# Fitting a minibinder to an acidic surface of a DUF3846 protein

How can a small protein grip a surface where acidic side chains lie among hydrophobic groups and exposed backbone? Covering the hydrophobic groups is favorable, but any polar group stripped of water needs a new partner. This is the problem posed by a site on the DUF3846 domain-containing protein from Cryobacterium.

Target sequence: MTSTHATALRALRIGFLHDLEETTLDPARIVEALDESVGCNNFDVVGLEDDIDLFVDDEGALNGSRLNLRATIIAHQLGTPTVLFGNAVALGCNPNTGDSISLTTTQLHRLRTALVTRPAPAIIDQLAVGLTAFPGLVAMLRRH

Starting binder: MHYPGFISERALEVYLKSGRMRRHPELQRAFAAALDRVKRTDDPAVYIRNNARMKSILAQAKALR

Predicted structure:
């Protein structure tokens, strides 16, 4: 095989059991790569602030997948209060074309900071509403 | 907006443009028609039927490689 200089898309995998993992996805096979990295039959997209798209299992809430607290917090912090299940993968979005593109260094920083920054009280209230099935987690989120 | 069991229009656009879908032009045309119908409708029955049709097309495309 000759030397290959494929331009891979920089992504962030947000696993429900594992820490955040920077990874790369092949843009020529982006749908297959996303299905595999998320671990789903079909993905759905959750749009976040700063032109970030979060890819998740479209049936994750229905098929026994585990709650993804990290992805749920990140989504709330970045403006989309939704509860997420299974693995999630973040990519950048070109707002003009809708194309999936590499996360920038700024977008990666925003994603990582969203997880380590204590949410504002209003966001904690939104999380509490979404996580009523997990009262132990709600109690934990409310502690100082 | 994320509704469990339904694929959002944003995700459907990603699938429509994919190399997998482009390899199967008849499936791509049917998918595009269904997506257009979903975008134009405010009738929940039309939305549900066409979202399910697009999921079926995705399964067919996977089976064909």
């Amino acid at each position: 095989m000759t030397s290959t200089h494929a331009t891979a898309l920089r992504a962030l995998r947000i696993g429900f059991l594992h820490d955040l993992e920077e990874t790369t996805l092949d843009p020529a096979r982006i749908v297959e790569a996303l299905d595999e990295s998320v671990g789903c039959n079909n993905f759905d997209v959750v749009g976040l602030e700063d032109d970030i798209d979060l890819f998740v299992d479209d049936e994750g809430a229905l098929n026994g997948s585990r709650l993804n607290l990290r992805a749920t917090i990140i989504a709330h912090q970045l403006g989309t209060p939704t509860v997420l299940f299974g693995n999630a993968v973040a990519l950048g979005c070109n707002p003009n074309t809708g194309d999936s593109i590499s996360l920038t260094t700024t977008q990666l920083h925003r994603l990582r900071t969203a997880l380590v920054t204590r949410p504002a009280p209003a966001i904690i209230d939104q999380l509490a509403v979404g996580l009523t099935a997990f009262p132990g987690l709600v109690a934990m989120l409310r502690r100082h | 907006m994320h509704y469990p069991g339904f694929i959002s229009e944003r995700a459907l656009e990603v699938y429509l443009k994919s190399g997998r879908m482009r390899r199967h032009p008849e499936l791509q045309r049917a998918f595009a028609a269904a997506l257009d119908r979903v975008k134009r409708t405010d009738d929940p029955a039309v939305y549900i039927r066409n979202n399910a049709r697009m999921k079926s097309i995705l399964a067919q495309a996977k089976a064909l490689r």

All structures and binding effects here are computed predictions, and experiments might show otherwise. Each mutant is made from the running best and compared with it, and only a predicted gain is carried forward.

## The binder's N-terminal loop and helices

Problem: What follows from proline in place of Gly5, in the binder's loop, together with leucine in place of Ala11, in helix 1?

Solution: A large predicted loss. Gly5 makes a backbone hydrogen bond with target Asp58, and Ala11 rests against target Phe43, Asp44 and Val45, whereas the mutant cannot be placed reliably. Proline may distort the loop and leucine may crowd the target's strand, but their effects cannot be separated.

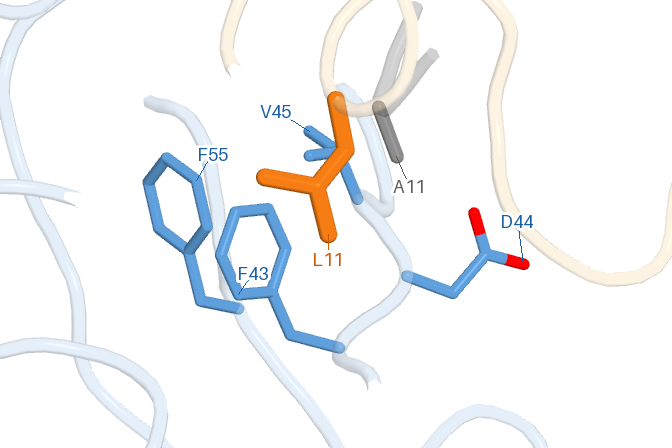
Leucine (orange) in place of Ala11 (gray), overlaid on the earlier pose, with target Phe43, Asp44, Val45 and Phe55 in blue. Here and below, any dashes link polar atoms that lie close in one sampled model; a bond that most other predictions lack is treated as absent in the text.

Problem: How does the binder fare with leucine in place of Lys62, in helix 4?

Solution: The predicted loss is large. Lysine donates a hydrogen bond to the backbone of target Asn41, which leucine's side chain cannot do. That may be why no dependable binding mode emerges.

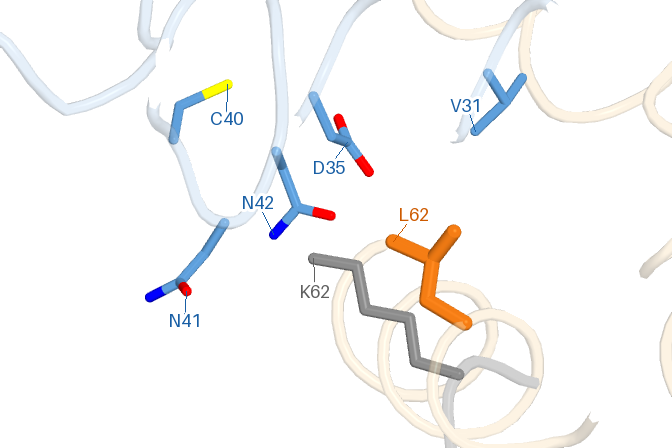
Leucine in place of Lys62, overlaid on the earlier pose near target Asp35, Asn41 and Asn42.

Problem: What does tyrosine in place of Pro4 do in the loop?

Solution: Predicted binding hardly changes, so proline stays. Both rings lie against target Ala61 and Leu62, and tyrosine adds a hydrogen bond to the backbone of target Val83. Losses elsewhere, including the bond from binder Tyr15 to target Asp35, may offset it.

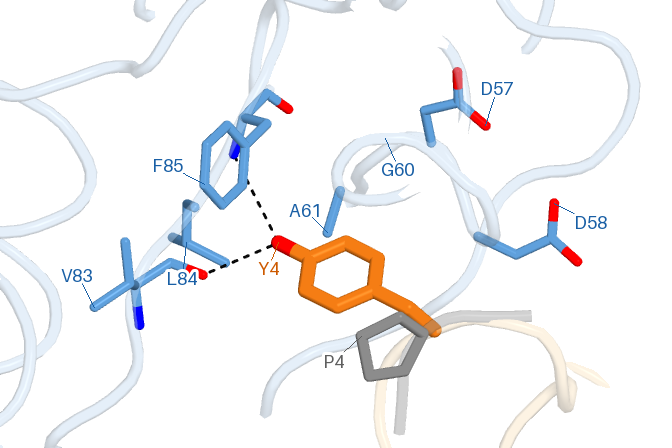
Tyrosine in place of Pro4, near target Asp58, Ala61 and Val83.

Problem: What happens with tyrosine in place of Lys55, in helix 4?

Solution: It brings a predicted loss. Lysine forms salt bridges with target Asp58 and Glu59, while the mutant's placement is uncertain. A neutral ring probably suits these carboxylates less than a positive charge does.

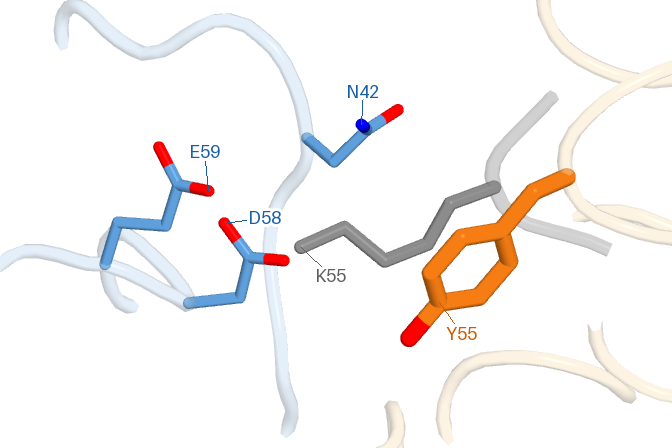
Tyrosine in place of Lys55, near target Asn42, Asp58 and Glu59.

Problem: How does the loop respond to isoleucine in place of Gly5?

Solution: With a predicted loss. The backbone bond to target Asp58 cannot be confirmed, because the modelled complex is unreliable. A branched side chain may disfavor a conformation that glycine adopts easily.

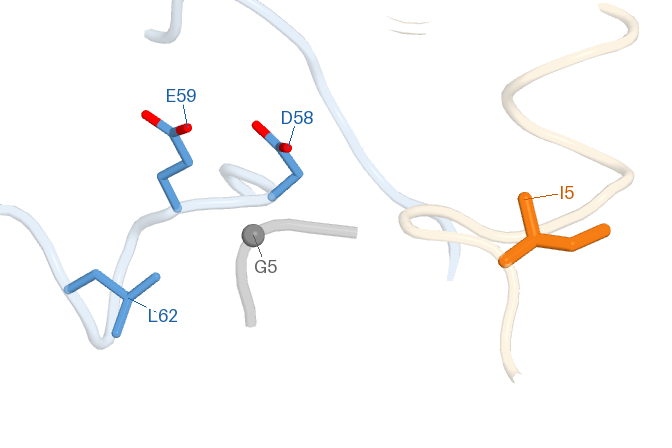
Isoleucine in place of Gly5, overlaid on the earlier pose near target Asp58, Glu59 and Leu62.

Problem: What is the effect of glycine in place of Arg20, in helix 2?

Solution: The prediction is about level, and arginine is retained. Its salt bridges to target Glu32 and Asp35 vanish, and glycine makes no lasting contact. Binder Arg65 now pairs with Glu32, which may compensate.

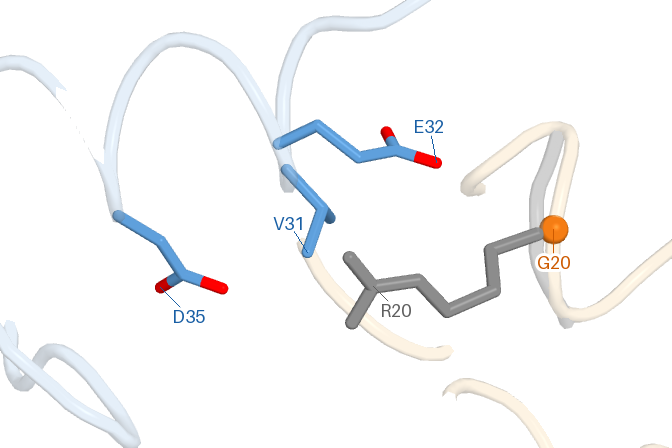
Glycine in place of Arg20, near target Val31, Glu32 and Asp35.

## The loop facing target Asp44 and Asp58, and nearby helices

Problem: What comes of tyrosine in place of Gly5?

Solution: A predicted loss results, with no trustworthy pose to show the bond to target Asp58. Every mutant replacing this glycine fares worse, suggesting that the loop needs its small size or backbone freedom.

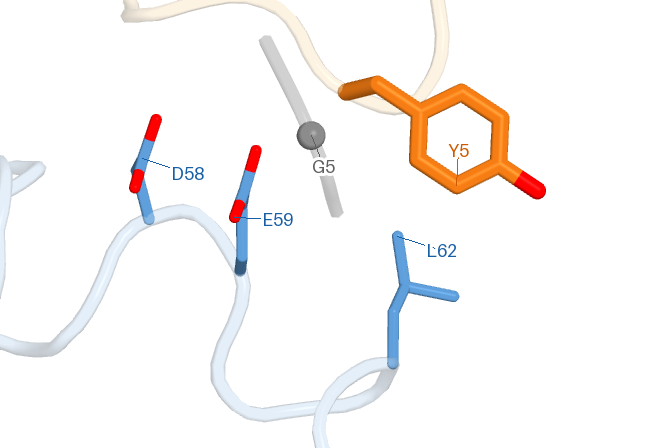
Tyrosine in place of Gly5, near target Asp58, Glu59 and Leu62.

Problem: How does asparagine in place of Ile7 fare alongside histidine in place of Arg20?

Solution: The pair gives a predicted loss. Ile7 lies against target Asn42 and Asp58, and Arg20 pairs with target Glu32 and Asp35, but the mutant's contacts are uncertain. Since position 20 tolerates glycine, suspicion falls on the polar asparagine, though neither mutation is tested alone.

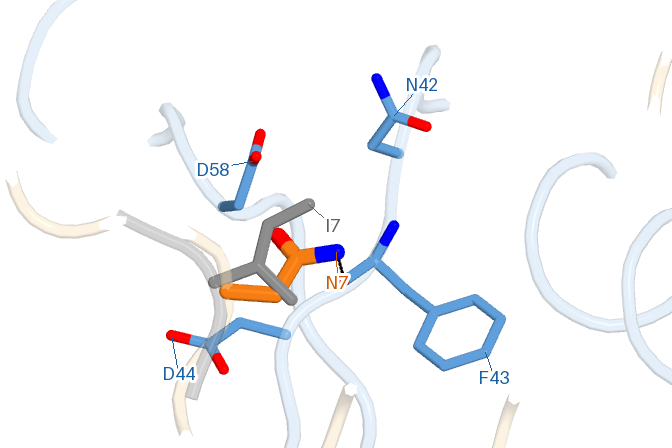
Asparagine in place of Ile7, near target Asn42, Asp44 and Asp58.

Problem: What about lysine in place of Met1 together with leucine in place of Ile7?

Solution: A predicted gain makes this mutant the running best. Position 1 has no stable target contact before or after, and Leu7 keeps the packing against target Asp58 but leaves Asn42. Leucine's shape or lysine's charge might help, but the contacts do not explain the gain.

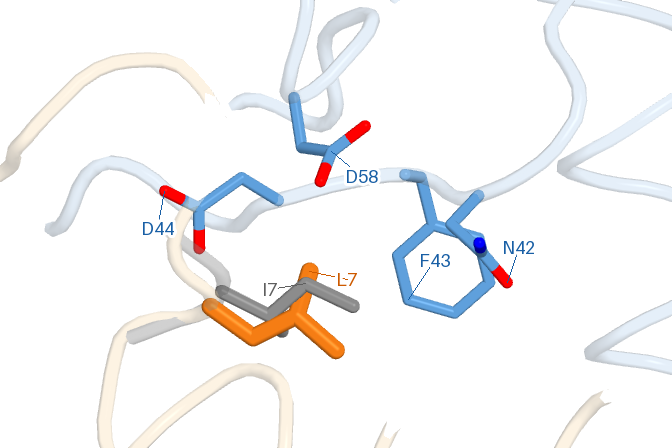
Leucine in place of Ile7, near target Asn42, Asp44 and Asp58.

Problem: What results from histidine in place of Leu7 plus proline in place of Ala11?

Solution: The mutant suffers a large predicted loss. Leu7 packing against target Asp58, and Ala11 against target Asp44 and Val45, give way to an unreliable pose. Histidine is more polar and proline can disrupt a helix, so either could be responsible.

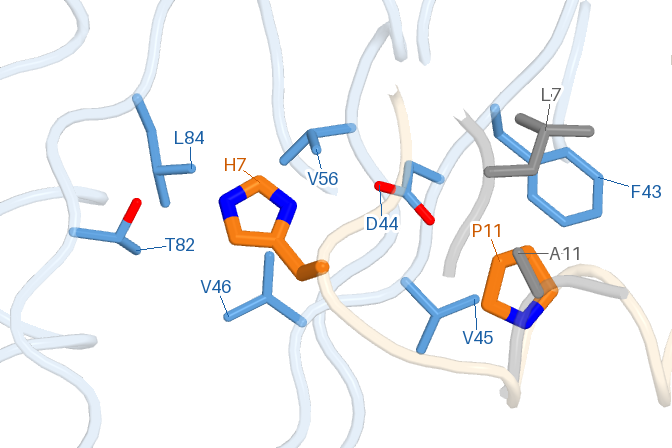
Histidine in place of Leu7 and proline in place of Ala11, overlaid on the earlier pose near target Phe43, Asp44 and Val45.

Problem: How does helix 1 take glutamate in place of Ala11?

Solution: The outcome is a large predicted loss. Alanine's methyl group fits against target Asp44 and Val45, while the mutant finds no convincing placement. Glutamate is probably too big, as leucine may be, and Asp44 could also repel it.

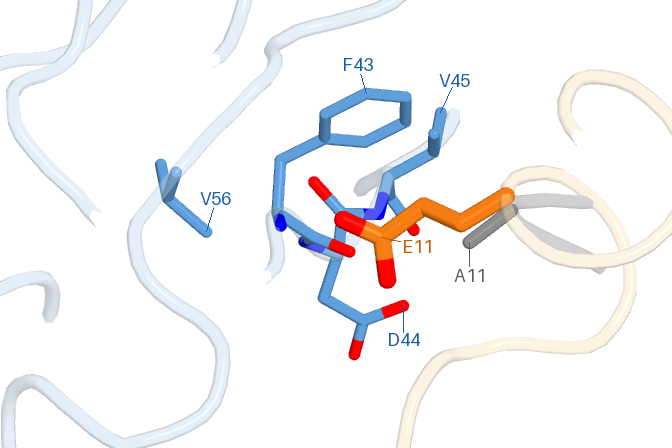
Glutamate in place of Ala11, overlaid on the earlier pose near target Phe43, Asp44 and Val45.

Problem: What does arginine in place of Pro4 do?

Solution: It causes a large predicted loss. Arginine only grazes target Ala61 and Leu62, where proline and tyrosine both pack. Binder Gly5 also loses its bond to target Asp58, and binder Lys55 its bridge to target Glu59, so the cost may lie in a wider rearrangement.

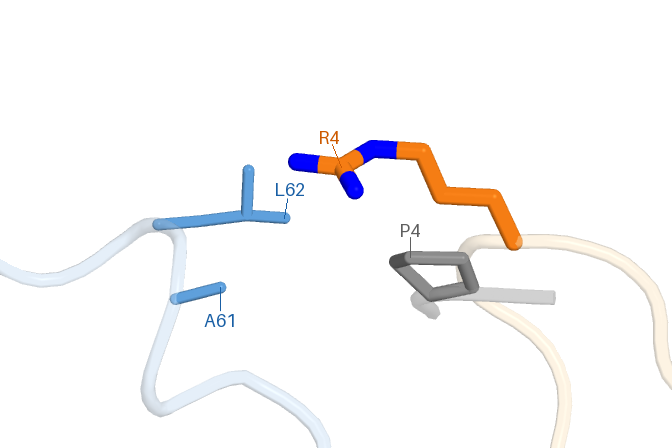
Arginine in place of Pro4 near target Ala61 and Leu62, with the old binder overlaid on the new pose.

Problem: What follows from threonine in place of Phe6, in the same loop?

Solution: There is a predicted gain, and this mutant becomes the running best. Neither side chain does more than brush the target. Binder Leu7 now reaches target Asp44 and binder Val14 reaches target Phe55, while binder His2 and Pro4 lose packing. The benefit may be indirect, through a reseated loop.

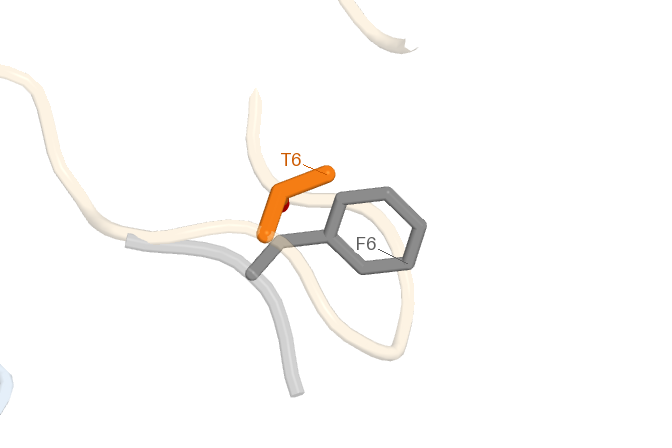
Threonine in place of Phe6, with no target residue near enough to draw.

## The helices around target Asn42 and Phe43

Problem: How does the binder fare with asparagine in place of Lys62?

Solution: A large predicted loss follows. Lysine hydrogen-bonds to both the backbone and side chain of target Asn41, whereas asparagine scarcely reaches target Asn42. Taken with the leucine result, this suggests a need for lysine's length, its charge, or both.

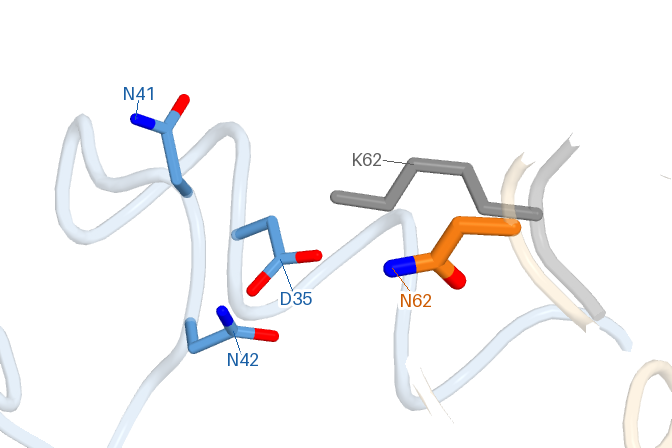
Asparagine in place of Lys62, near target Asp35, Asn41 and Asn42.

Problem: What is the effect of isoleucine in place of Leu58, in helix 4?

Solution: The predicted gain is large, and the mutation joins the running best. Both isomers merely skim target Asn42. A turn away, binder Lys62 trades its bond to the Asn41 side chain for one to Asn42 and a salt bridge with target Asp35. The altered branching may position the helix more favorably.

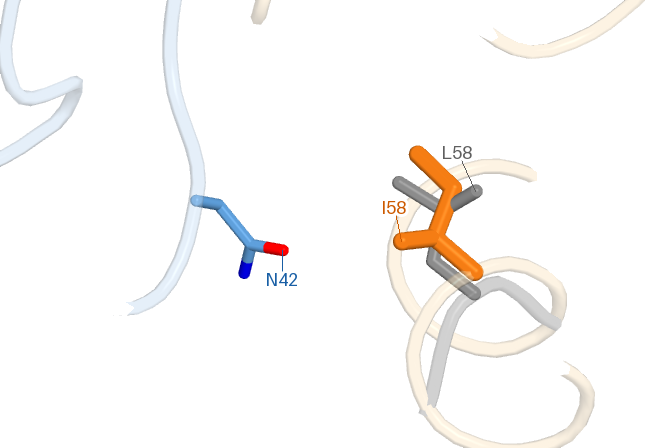
Isoleucine in place of Leu58, near target Asn42.

Problem: What happens with leucine in place of Tyr15, in helix 1?

Solution: This mutant shows a large predicted loss. Leucine still lies against target Val31 and Phe43 but lacks tyrosine's hydrogen bond to the Phe43 backbone. The hydroxyl, perhaps together with the ring's shape, appears to matter.

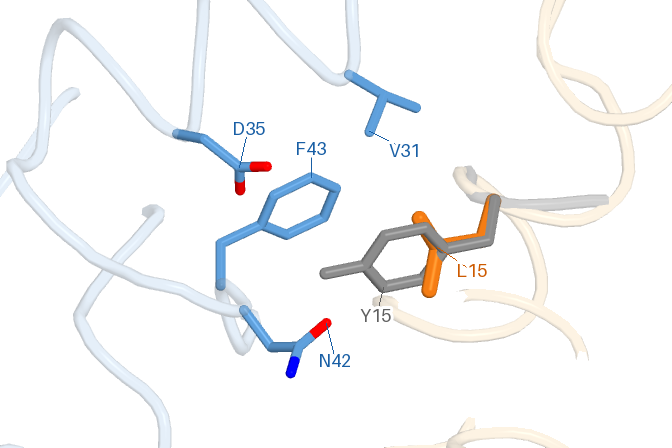
Leucine in place of Tyr15, near target Val31, Asp35 and Phe43.

Problem: What comes of isoleucine in place of Val14, in helix 1, with histidine in place of Gln28, in helix 3?

Solution: Together they give a predicted loss. Isoleucine meets target Phe43 and Phe55 as valine does, and position 28 makes no persistent target contact in either form. Crowding is possible, but the contacts leave the cause open.

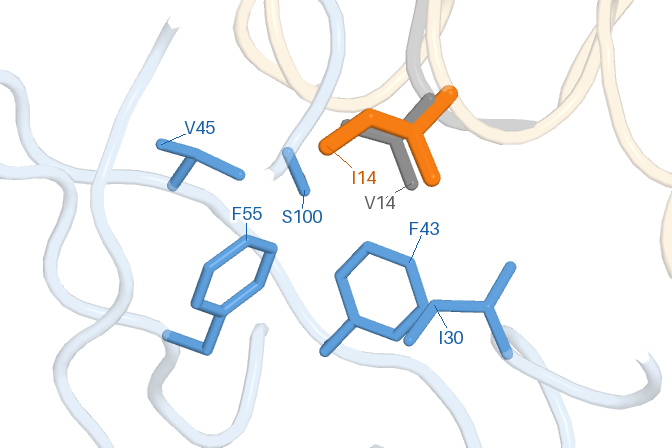
Isoleucine in place of Val14, near target Phe43, Val45 and Phe55.

## The whole interface

The overall best carries lysine in place of Met1, threonine in place of Phe6, leucine in place of Ile7 and isoleucine in place of Leu58. It shows a large predicted gain over the start, with a confidently modelled interface.

Its sequence: KHYPGTLSERALEVYLKSGRMRRHPELQRAFAAALDRVKRTDDPAVYIRNNARMKSIIAQAKALR

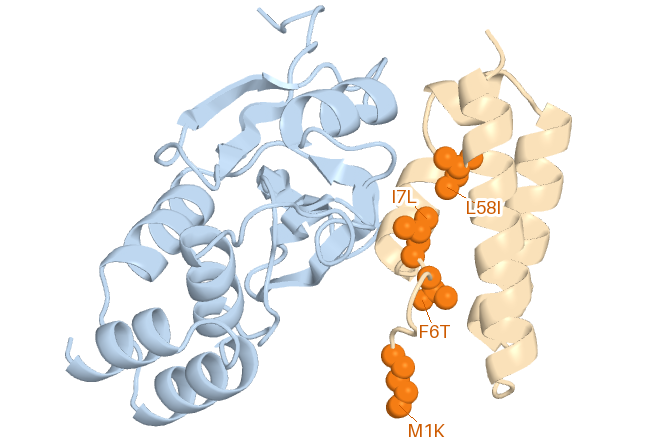
The whole complex, with the target pale blue, the binder pale orange and side chains that differ from the start as orange spheres.

The predictions favor a binder that fits closely along target Phe43, Asp44 and Val45. Binder Ser8 and Tyr15 supply hydrogen bonds there, while Leu7, a small Ala11 and Val14 supply nonpolar packing. Positive side chains surround this center: binder Arg10, Lys17, Arg20, Lys55 and Lys62 pair with target Asp53, Asp99, Glu32, Asp58 and Asp35, respectively. Lys55 and especially Lys62 seem important, Arg20 seems dispensable, and Ser8, Arg10 and Lys17 are untested.

The predictions also favor threonine at binder position 6 and isoleucine at 58, although both make little direct contact. They argue against replacing Gly5, putting arginine at position 4, adding bulk or negative charge at 11, or giving up the hydrogen-bonding side chains at 15 and 62.